The target is the DUF1643 domain-containing protein from Robertkochia marina.

Target sequence: MTSGTWIYERSPSNRFRYALGYPGKNMLGVIGANPSTAAPGHPDRTVTRIEKFSKYWGYDGWVIFNLSPRIATHPNTLPAHLSSTVNKYNLTLIAQVLKQYPIRRLWAAWGDIIEKRAYLYKSCRQISGISECTTLEWLQLQPHTKKGHPRHPLYASSKSTLMSFNISTYSSHLKSGLSSENKPYL

Starting binder, a 66-residue minibinder: MFKFFKKKPKNDKEKDKAAQALLEFFKKNPDMSAKEFNKDGFAKAPEAVRKRFLKLLKKYVDKETQ

The two are predicted to dock like this:
């Protein structure tokens, strides 16, 4: 049940959703891979699980951000490139929401989807370098994927627990993520 | 080094002017990383300036991606 103003940042064209959340006094931040169809009061499967996990773990609010803000029901349809302007706005919005709301922990939840596009690796490093993100505790669901990525909410049991996620170590082992078609913008 | 905020803007007009300056800086520096942009600029701006800037930035981004 929600009561109060939703956090909901999207493009008018509905091609991008930068943030979706339900404010509270003790909020869990979530970093997913890319948004799908969820909107205020209309959760998709991923948001439904995020709501349930957040409540179970004792949070009274949550907000989801993504490595890419591009809406795609299937990650294979993500574009080959992410606009640098869109990426910079995504990162700036994440920083602002983290300053504005009482979010003290970040749940890494992008799964193996991060491997779908080189710019997802770069976005991950860029998000982890946001000043607010360097002071927050990062968490992941146990266990990580066989490929070593933090587990997506759809692929965990309802009884899974959060544990510390060493974003610095994780990020140091990612490929550079640079390609001739994408440049880092941070 | 980007240093817009040695003095805090004292009224709405100065806050709007500061937000517009951040947008102009963003537009003129397309290759600047978000880390560099945030180091002494956006992250250190007063909250009222940051909120104004985000509204301007979103309008710009939405136009660029229509």
């Amino acid at each position: 049940m929600t009561s109060g103003t939703w956090i909901y940042e999207r493009s008018p064209s509905n091609r991008f959703r930068y943030a979706l959340g339900y404010p509270g006094k003790n909020m869990l931040g979530v970093i997913g891979a890319n948004p799908s169809t969820a909107a205020p009061g209309h959760p998709d499967r991923t948001v439904t699980r995020i709501e349930k996990f957040s409540k179970y773990w004792g949070y009274d609010g949550w907000v989801i951000f993504n490595l890419s803000p591009r809406i795609a029901t299937h990650p294979n349809t993500l574009p080959a490139h992410l606009s640098s302007t869109v990426n910079k706005y995504n990162l700036t919005l994440i920083a602002q929401v983290l300053k504005q709301y009482p979010i003290r922990r970040l749940w890494a939840a992008w799964g193996d989807i991060i491997e779908k596009r080189a710019y997802l690796y770069k976005s991950c490093r860029q998000i982890s370098g946001i000043s607010e993100c360097t002071t927050l505790e990062w968490l992941q669901l146990q266990p990580h994927t066989k490929k070593g990525h933090p587990r997506h909410p759809l692929y965990a049991s309802s009884k899974s627990t959060l544990m510390s996620f060493n974003i610095s170590t994780y990020s140091s082992h990612l490929k550079s993520g640079l390609s001739s078609e994408n440049k880092p913008y941070l | 080094m980007f240093k817009f905020f040695k003095k805090k803007p004292k009224n709405d007009k100065e806050k709007d002017k500061a937000a517009q300056a951040l947008l102009e800086f963003f537009k003129k520096n397309p290759d600047m990383s978000a880390k560099e942009f945030n180091k002494d600029g956006f992250a250190k701006a007063p909250e009222a300036v940051r909120k104004r800037f985000l509204k301007l930035l979103k309008k710009y981004v939405d136009k660029e991606t229509q």

Everything said here about structure and binding comes from computation, and none of it has been measured in a laboratory.

Basically, F42S is predicted to push binding sharply downward from the starting design, which serves as the first baseline. Position 42 is on the binder's second helix, where phenylalanine lies against the target's T92 and Q96. With serine there, the model no longer settles on a dependable placement of the binder, so there are no new contacts to read. A likely reason is size: serine is small and polar, and it cannot fill the space an aromatic ring covered. The baseline stays as it is.

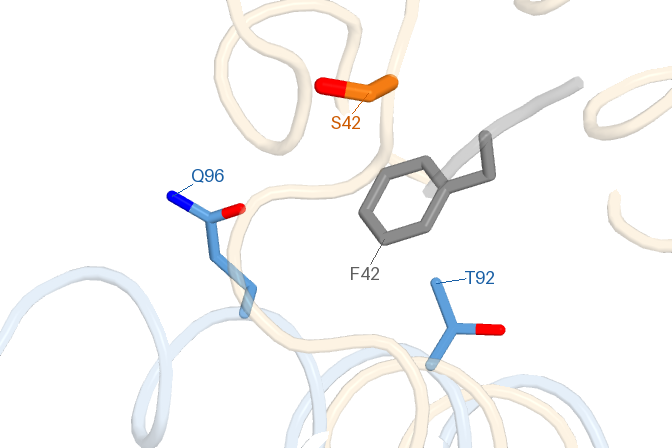
F42S, with the variant laid onto the earlier design's pose, beside the target's T92 and Q96; the old side chain is gray, the new one orange and the target's residues blue. Each close-up shows one of several predicted models, with close polar atoms joined by dashes; the text counts only contacts that most of the models share.

The next design carries F42Y+V61S. Its predicted binding strength seems lower than the baseline's. On helix 2, Y42 still rests on the target's T92 and now hydrogen-bonds to Q96. On helix 3, V61 touches the target's T85, V86 and Y89, while S61 keeps only the first two. Elsewhere, the binder's K58 gains a salt bridge with the target's E9, but R50 loses its hydrogen bond to Q96. Serine offers less greasy surface to Y89, which may contribute, but the two mutations came together and neither can be blamed alone. The baseline is unchanged.

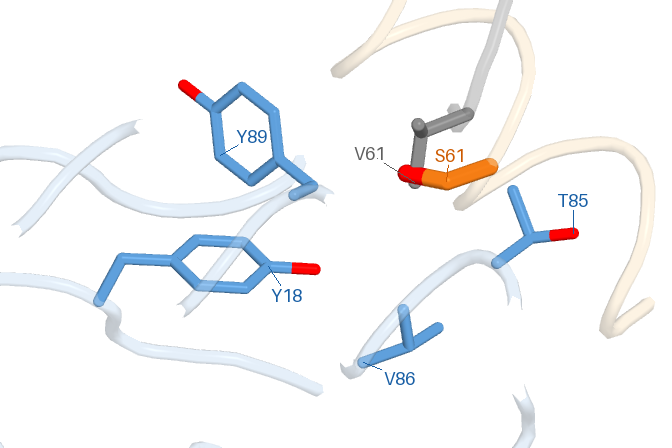
V61S on the binder's third helix, with the target's Y18, T85, V86 and Y89.

The P30L+D62Y double mutant should, by prediction, bind the target far less avidly than the baseline. P30 sits in the loop between the binder's first two helices, and its backbone hydrogen-bonds to the target's K88. D62, on helix 3, lies against the target's P12. With both residues replaced, the model finds no trustworthy arrangement of the two proteins. The contacts therefore cannot explain the drop, nor show which mutation matters more. The baseline carries on without them.

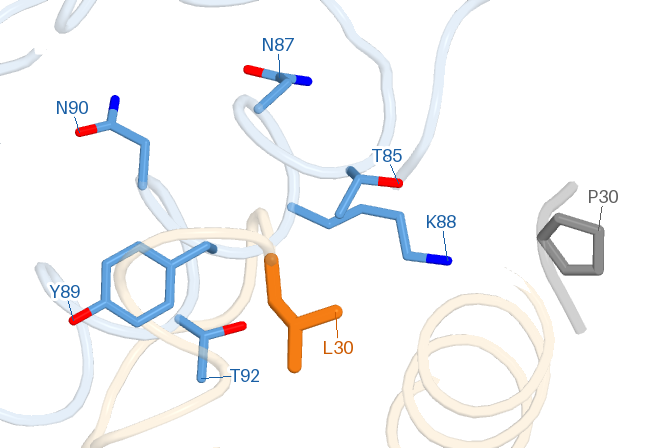
P30L, with the variant laid onto the earlier design's pose, near the target's K88 and Y89.

Bearing the M32L substitution, the binder is predicted to bind the target with practically unchanged strength. M32 is in the same loop and makes only slight contact with the target's K88. L32 forms a backbone hydrogen bond to K88, and the binder's N38 picks up a hydrogen bond to the target's T92. Methionine and leucine are both greasy and similar in size, which may be why so little changes. The mutation is not carried forward.

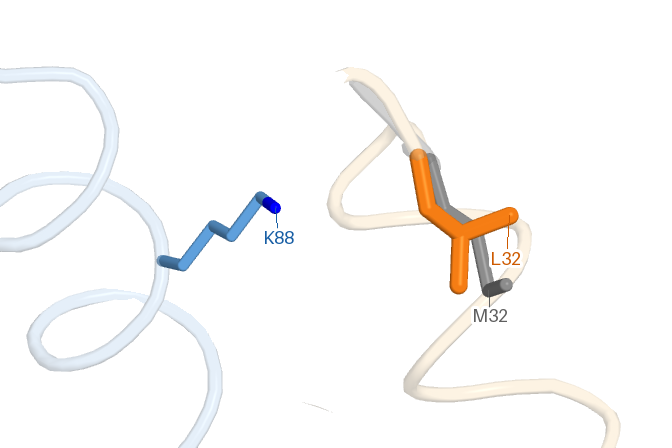
M32L in the binder's loop, beside the target's K88.

If T65D goes ahead, the baseline is expected to be matched, not beaten, as a binder of the target. T65 is near the end of helix 3, where its backbone hydrogen-bonds to the target's R15 and its side chain rests on F16. D65 keeps both contacts and adds a salt bridge with R15 and a hydrogen bond to S13. The charge pairing makes chemical sense, yet the predicted binding does not improve, and the contacts don't say why. The baseline keeps T65.

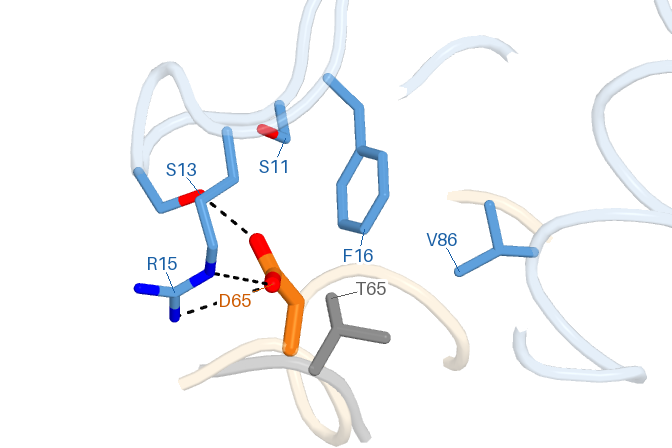
T65D near the end of the binder's third helix, with the target's S13, R15 and F16.

With L57F, binding comes out stronger than for the baseline, according to the prediction. L57 is on helix 3, against the target's Y89 and T92. F57 still covers Y89 but now reaches K88 instead of T92. Around it, the binder's E47 gains a hydrogen bond to Q96 and K58 a salt bridge with E9, while the loop's backbone bond to K88 passes from N29 to M32. The broad aromatic ring probably suits a surface that offers a tyrosine and the long side chain of a lysine. This design becomes the baseline.

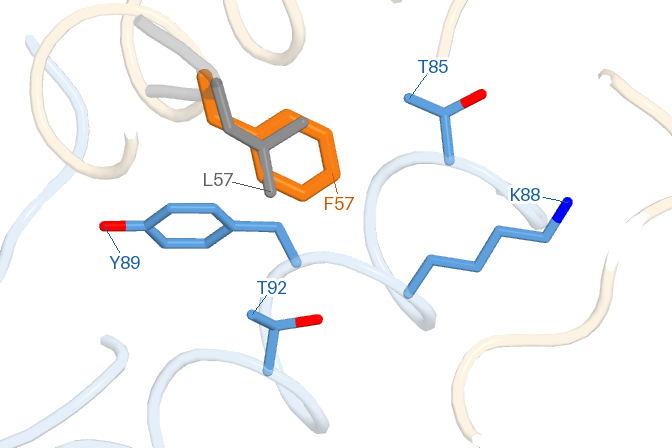
L57F on the binder's third helix, with the target's K88, Y89 and T92.

Basically, K15Q+L54M is predicted to push binding upward again. Position 15, on helix 1, has no lasting contact with the target before or after. Position 54, on helix 3, changes more: leucine touches the target's Y89 and Q96, and methionine adds T92 and L93. The binder's F57 also regains T92, though K58 loses its salt bridge with E9. Methionine's longer, flexible side chain may account for the wider reach, but the pair was tested together, so the gain belongs to neither mutation alone. Both are carried forward.

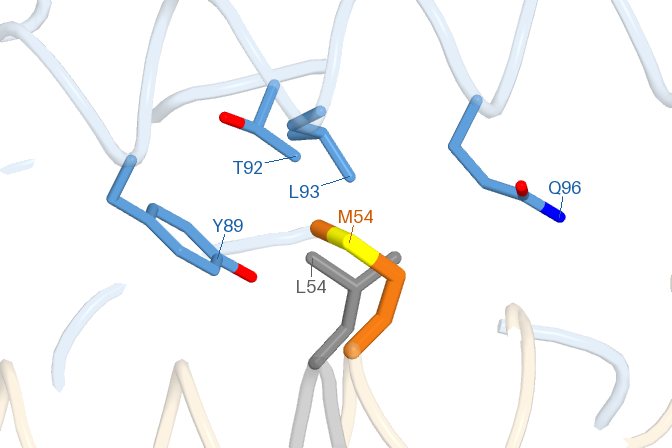
L54M on the binder's third helix, with the target's Y89, T92, L93 and Q96.

For E47L, the predicted binding strength seems lower than for the baseline. E47 sits on helix 3 at the edge of the interface, without a steady partner in this baseline. L47 does little more than brush the target's Q96, although the backbone of the binder's A43 gains a hydrogen bond to K99. A greasy side chain probably gains little beside a polar glutamine. Glutamate stays.

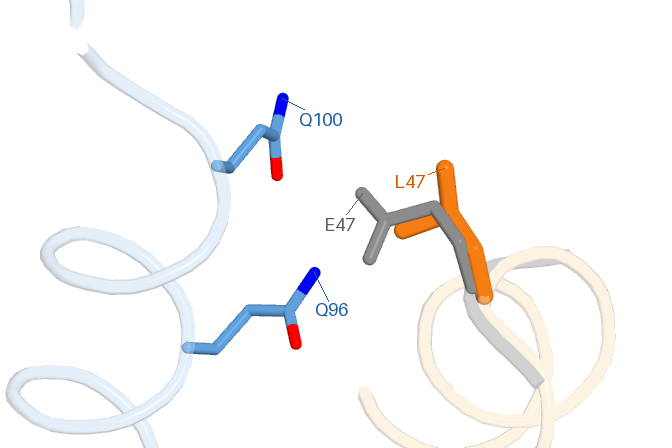
E47L on the binder's third helix, near the target's Q96 and Q100.

The M54L mutant should bind the target about as well as the baseline does, as far as the prediction can tell. It restores the starting leucine at position 54 while keeping Q15. L54 gives up the target's T92 and L93 but holds Y89 and Q96, and the binder's K58 recovers its salt bridge with E9. Both side chains are greasy, which may be why either is tolerated. The result also leaves the source of the earlier paired gain unclear. The baseline retains M54.

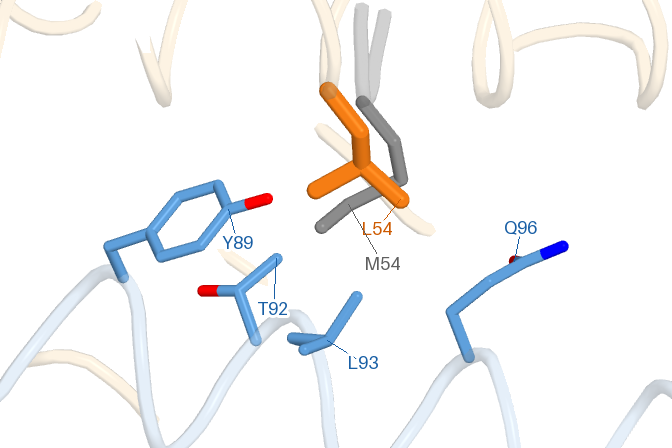
M54L on the binder's third helix, with the target's Y89, T92, L93 and Q96.

Bearing the N38H substitution, the binder is predicted to bind the target more strongly. N38, on helix 2, only grazes the target's T92. H38 turns to a different patch, resting on I130 and E132 and hydrogen-bonding to E132. Nearby, the binder's K35 comes to lie on G129 and F42 on A95, while Y60 and V61 each lose a contact on the far side. Histidine's larger ring can touch a greasy residue and still bond with an acidic one, a plausible reason for the gain. H38 joins the baseline.

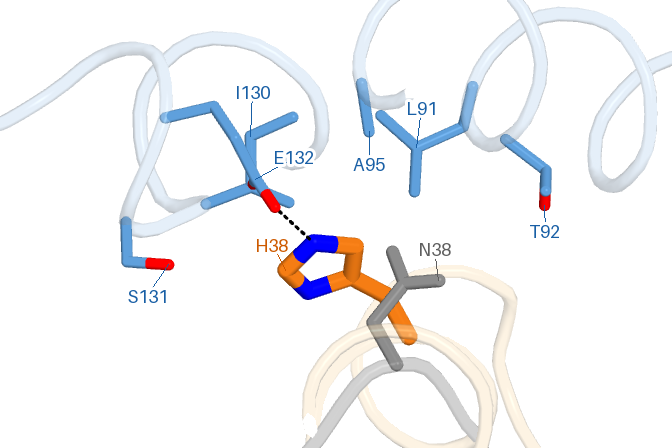
N38H on the binder's second helix, with the target's T92, I130 and E132.

If R50E goes ahead, the baseline is expected to remain the better binder of the target. R50, on helix 3, hydrogen-bonds to the target's Q96 and lies along K99, despite both R50 and K99 being positively charged. E50 replaces that awkward pairing with a salt bridge to K99 but loses the contact with Q96. The new attraction apparently does not make up for what arginine's long side chain provided. R50 stays.

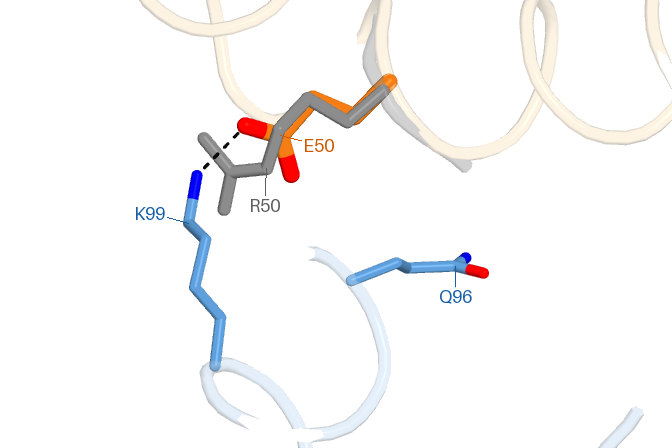
R50E on the binder's third helix, with the target's Q96 and K99.

With V61S, now tried by itself, binding comes out weaker than for the baseline, again as a prediction. V61 touches the target's T85 and Y89; S61 touches T85 and V86 instead. The binder's H38 also shifts, leaving I130 for T92, and K35 lets go of G129. As in the earlier pair, contact with Y89 disappears, and a small polar side chain is probably a poor substitute for valine there. Position 61 remains valine.

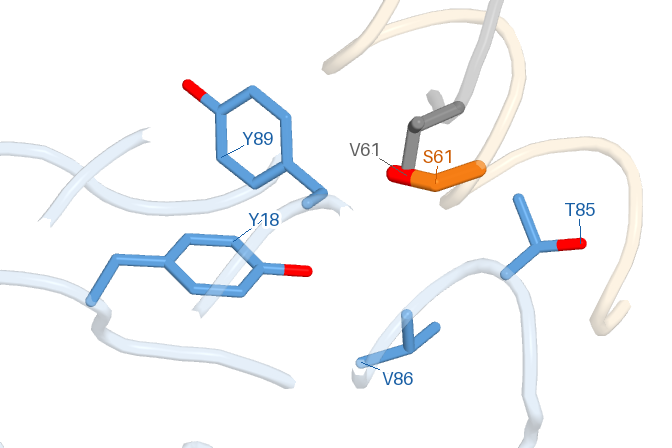
V61S on the binder's third helix, tried alone, with the target's T85, V86 and Y89.

Basically, F57Y+K58A is predicted to push binding steeply downward. Y57 still lies on the target's Y89 and T92 and adds a hydrogen bond to Y89's backbone, but it leaves K88. A58 keeps some contact with Y89 and loses the hydrogen bond that K58's side chain made to the backbone of R10. H38 also drops its bond to E132. Alanine is too short to replace lysine's reach, a possible cause, though the pair does not separate the two effects. The baseline keeps F57 and K58.

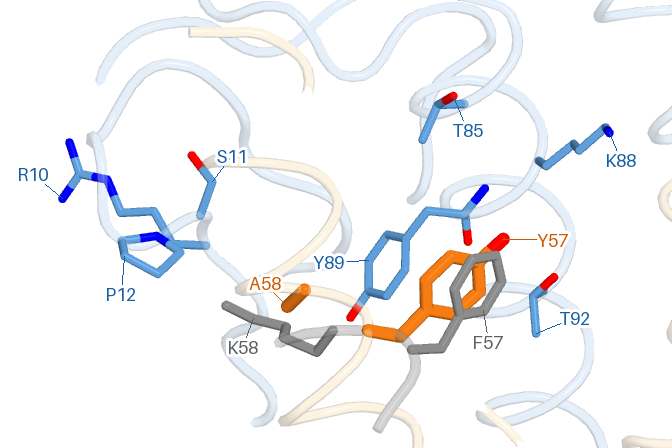
F57Y+K58A on the binder's third helix, with the target's R10, K88, Y89 and T92.

For the M54W variant, predicted binding strength seems far lower than for the baseline. M54 touches the target's Y89, T92, L93 and Q96. With tryptophan in its place, the model gives no reliable placement, so no contacts can be compared. Leucine was tolerated here, so the trouble may be tryptophan's bulk. M54 is kept.

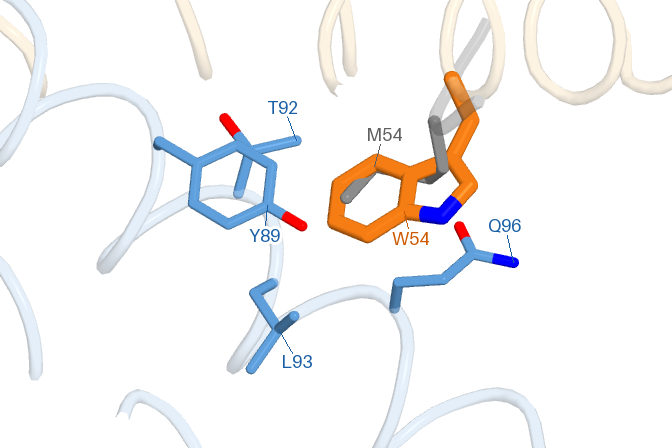
M54W on the binder's third helix, with the target's Y89, T92, L93 and Q96.

The R50Y mutant should bind the target much less avidly than the baseline, the prediction suggests. Y50 makes only fleeting contact with the target's Q96, so arginine's hydrogen bond and its contact with K99 are both gone. Elsewhere, F57 loses T92 and H38 no longer rests on E132. Tyrosine removes the like charge near K99, but its ring does not seem to replace arginine's reach. R50 stays once more.

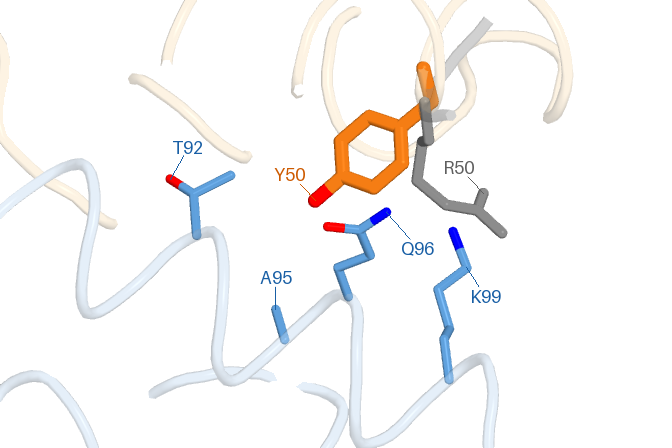
R50Y on the binder's third helix, with the target's Q96 and K99.

Bearing F26N+H38N, the binder is predicted to bind the target far less strongly. N26, on helix 1, still touches the target's K88, as F26 did. N38 makes only glancing contact with L91, T92 and A95, giving up I130 and E132. P30's backbone bond to K88 and F42's contact with A95 vanish too. Losing two aromatic side chains at once is a reasonable suspect, but their shares cannot be told apart. Neither mutation is kept.

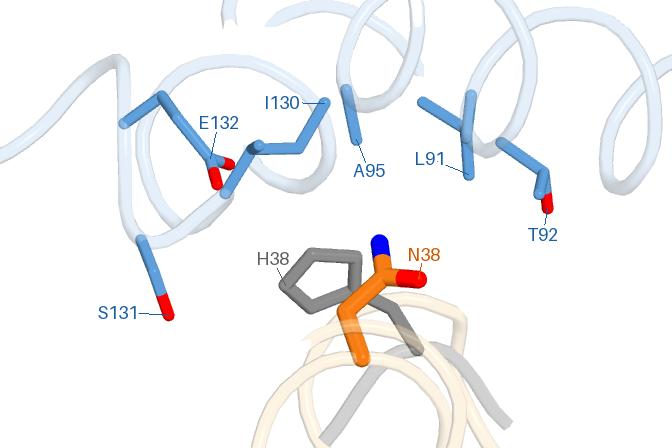
H38N on the binder's second helix, with the target's T92, I130 and E132.

If E47S goes ahead, the baseline is expected to be matched as a binder of the target. E47 now hydrogen-bonds to the target's Q96, whereas S47 has no steady partner. Serine is probably too short to reach, yet the loss costs little in the prediction, so that bond does not appear essential. The baseline keeps E47.

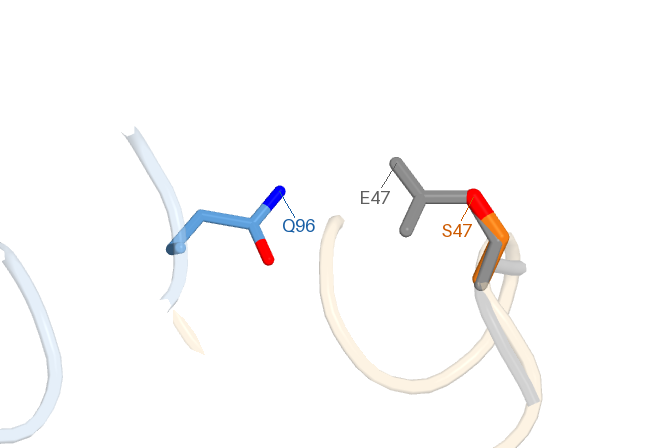
E47S on the binder's third helix, beside the target's Q96.

With S33N, binding comes out about equal to the baseline in the prediction. S33, in the loop before helix 2, hardly meets the target's K88. N33 is larger and settles on Q126, where K35 joins it. Meanwhile, R50 loses its hydrogen bond to Q96 and F42 its contact with A95. These gains and losses may offset each other. S33 stays.

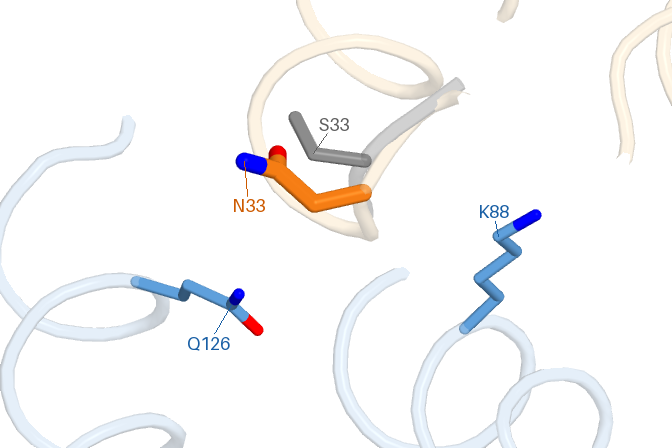
S33N in the binder's loop, with the target's K88 and Q126.

The best design overall therefore carries K15Q, N38H, L54M and L57F, and its predicted binding is far stronger than the starting design's.

Final binder sequence: MFKFFKKKPKNDKEQDKAAQALLEFFKKNPDMSAKEFHKDGFAKAPEAVRKRFMKLFKKYVDKETQ

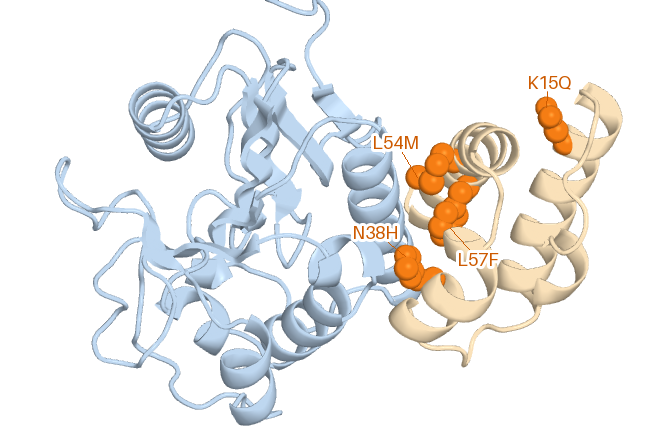
The whole final complex, with the target in pale blue, the binder in pale orange and the side chains that differ from the start as orange spheres.

What does this target want from a binder? The predictions favor a greasy third helix against the target's Y89 and its neighbors: phenylalanine at 57, valine at 61, and a flexible methionine or leucine at 54, but not tryptophan. On helix 2, they favor an aromatic residue at 42, where serine fails badly and tyrosine remains unresolved, and histidine at 38, which can meet both I130 and E132.

Polar reach matters too. Arginine at 50 is favored over glutamate and tyrosine, even with K99 close by, so correcting a like charge is no sure gain. Lysine at 58 is worth keeping for its bond to R10's backbone, though its removal was tested only alongside F57Y. P30, D62 and F26 also deserve caution, since changes there were modelled only in pairs that did badly.

Other positions are more forgiving. M32L, S33N and T65D leave predicted binding about level, as does serine at 47, where leucine does worse. A new hydrogen bond or salt bridge is therefore not enough by itself: the predictions favor keeping the greasy and aromatic contacts intact first, then adding polar ones that do not disturb them.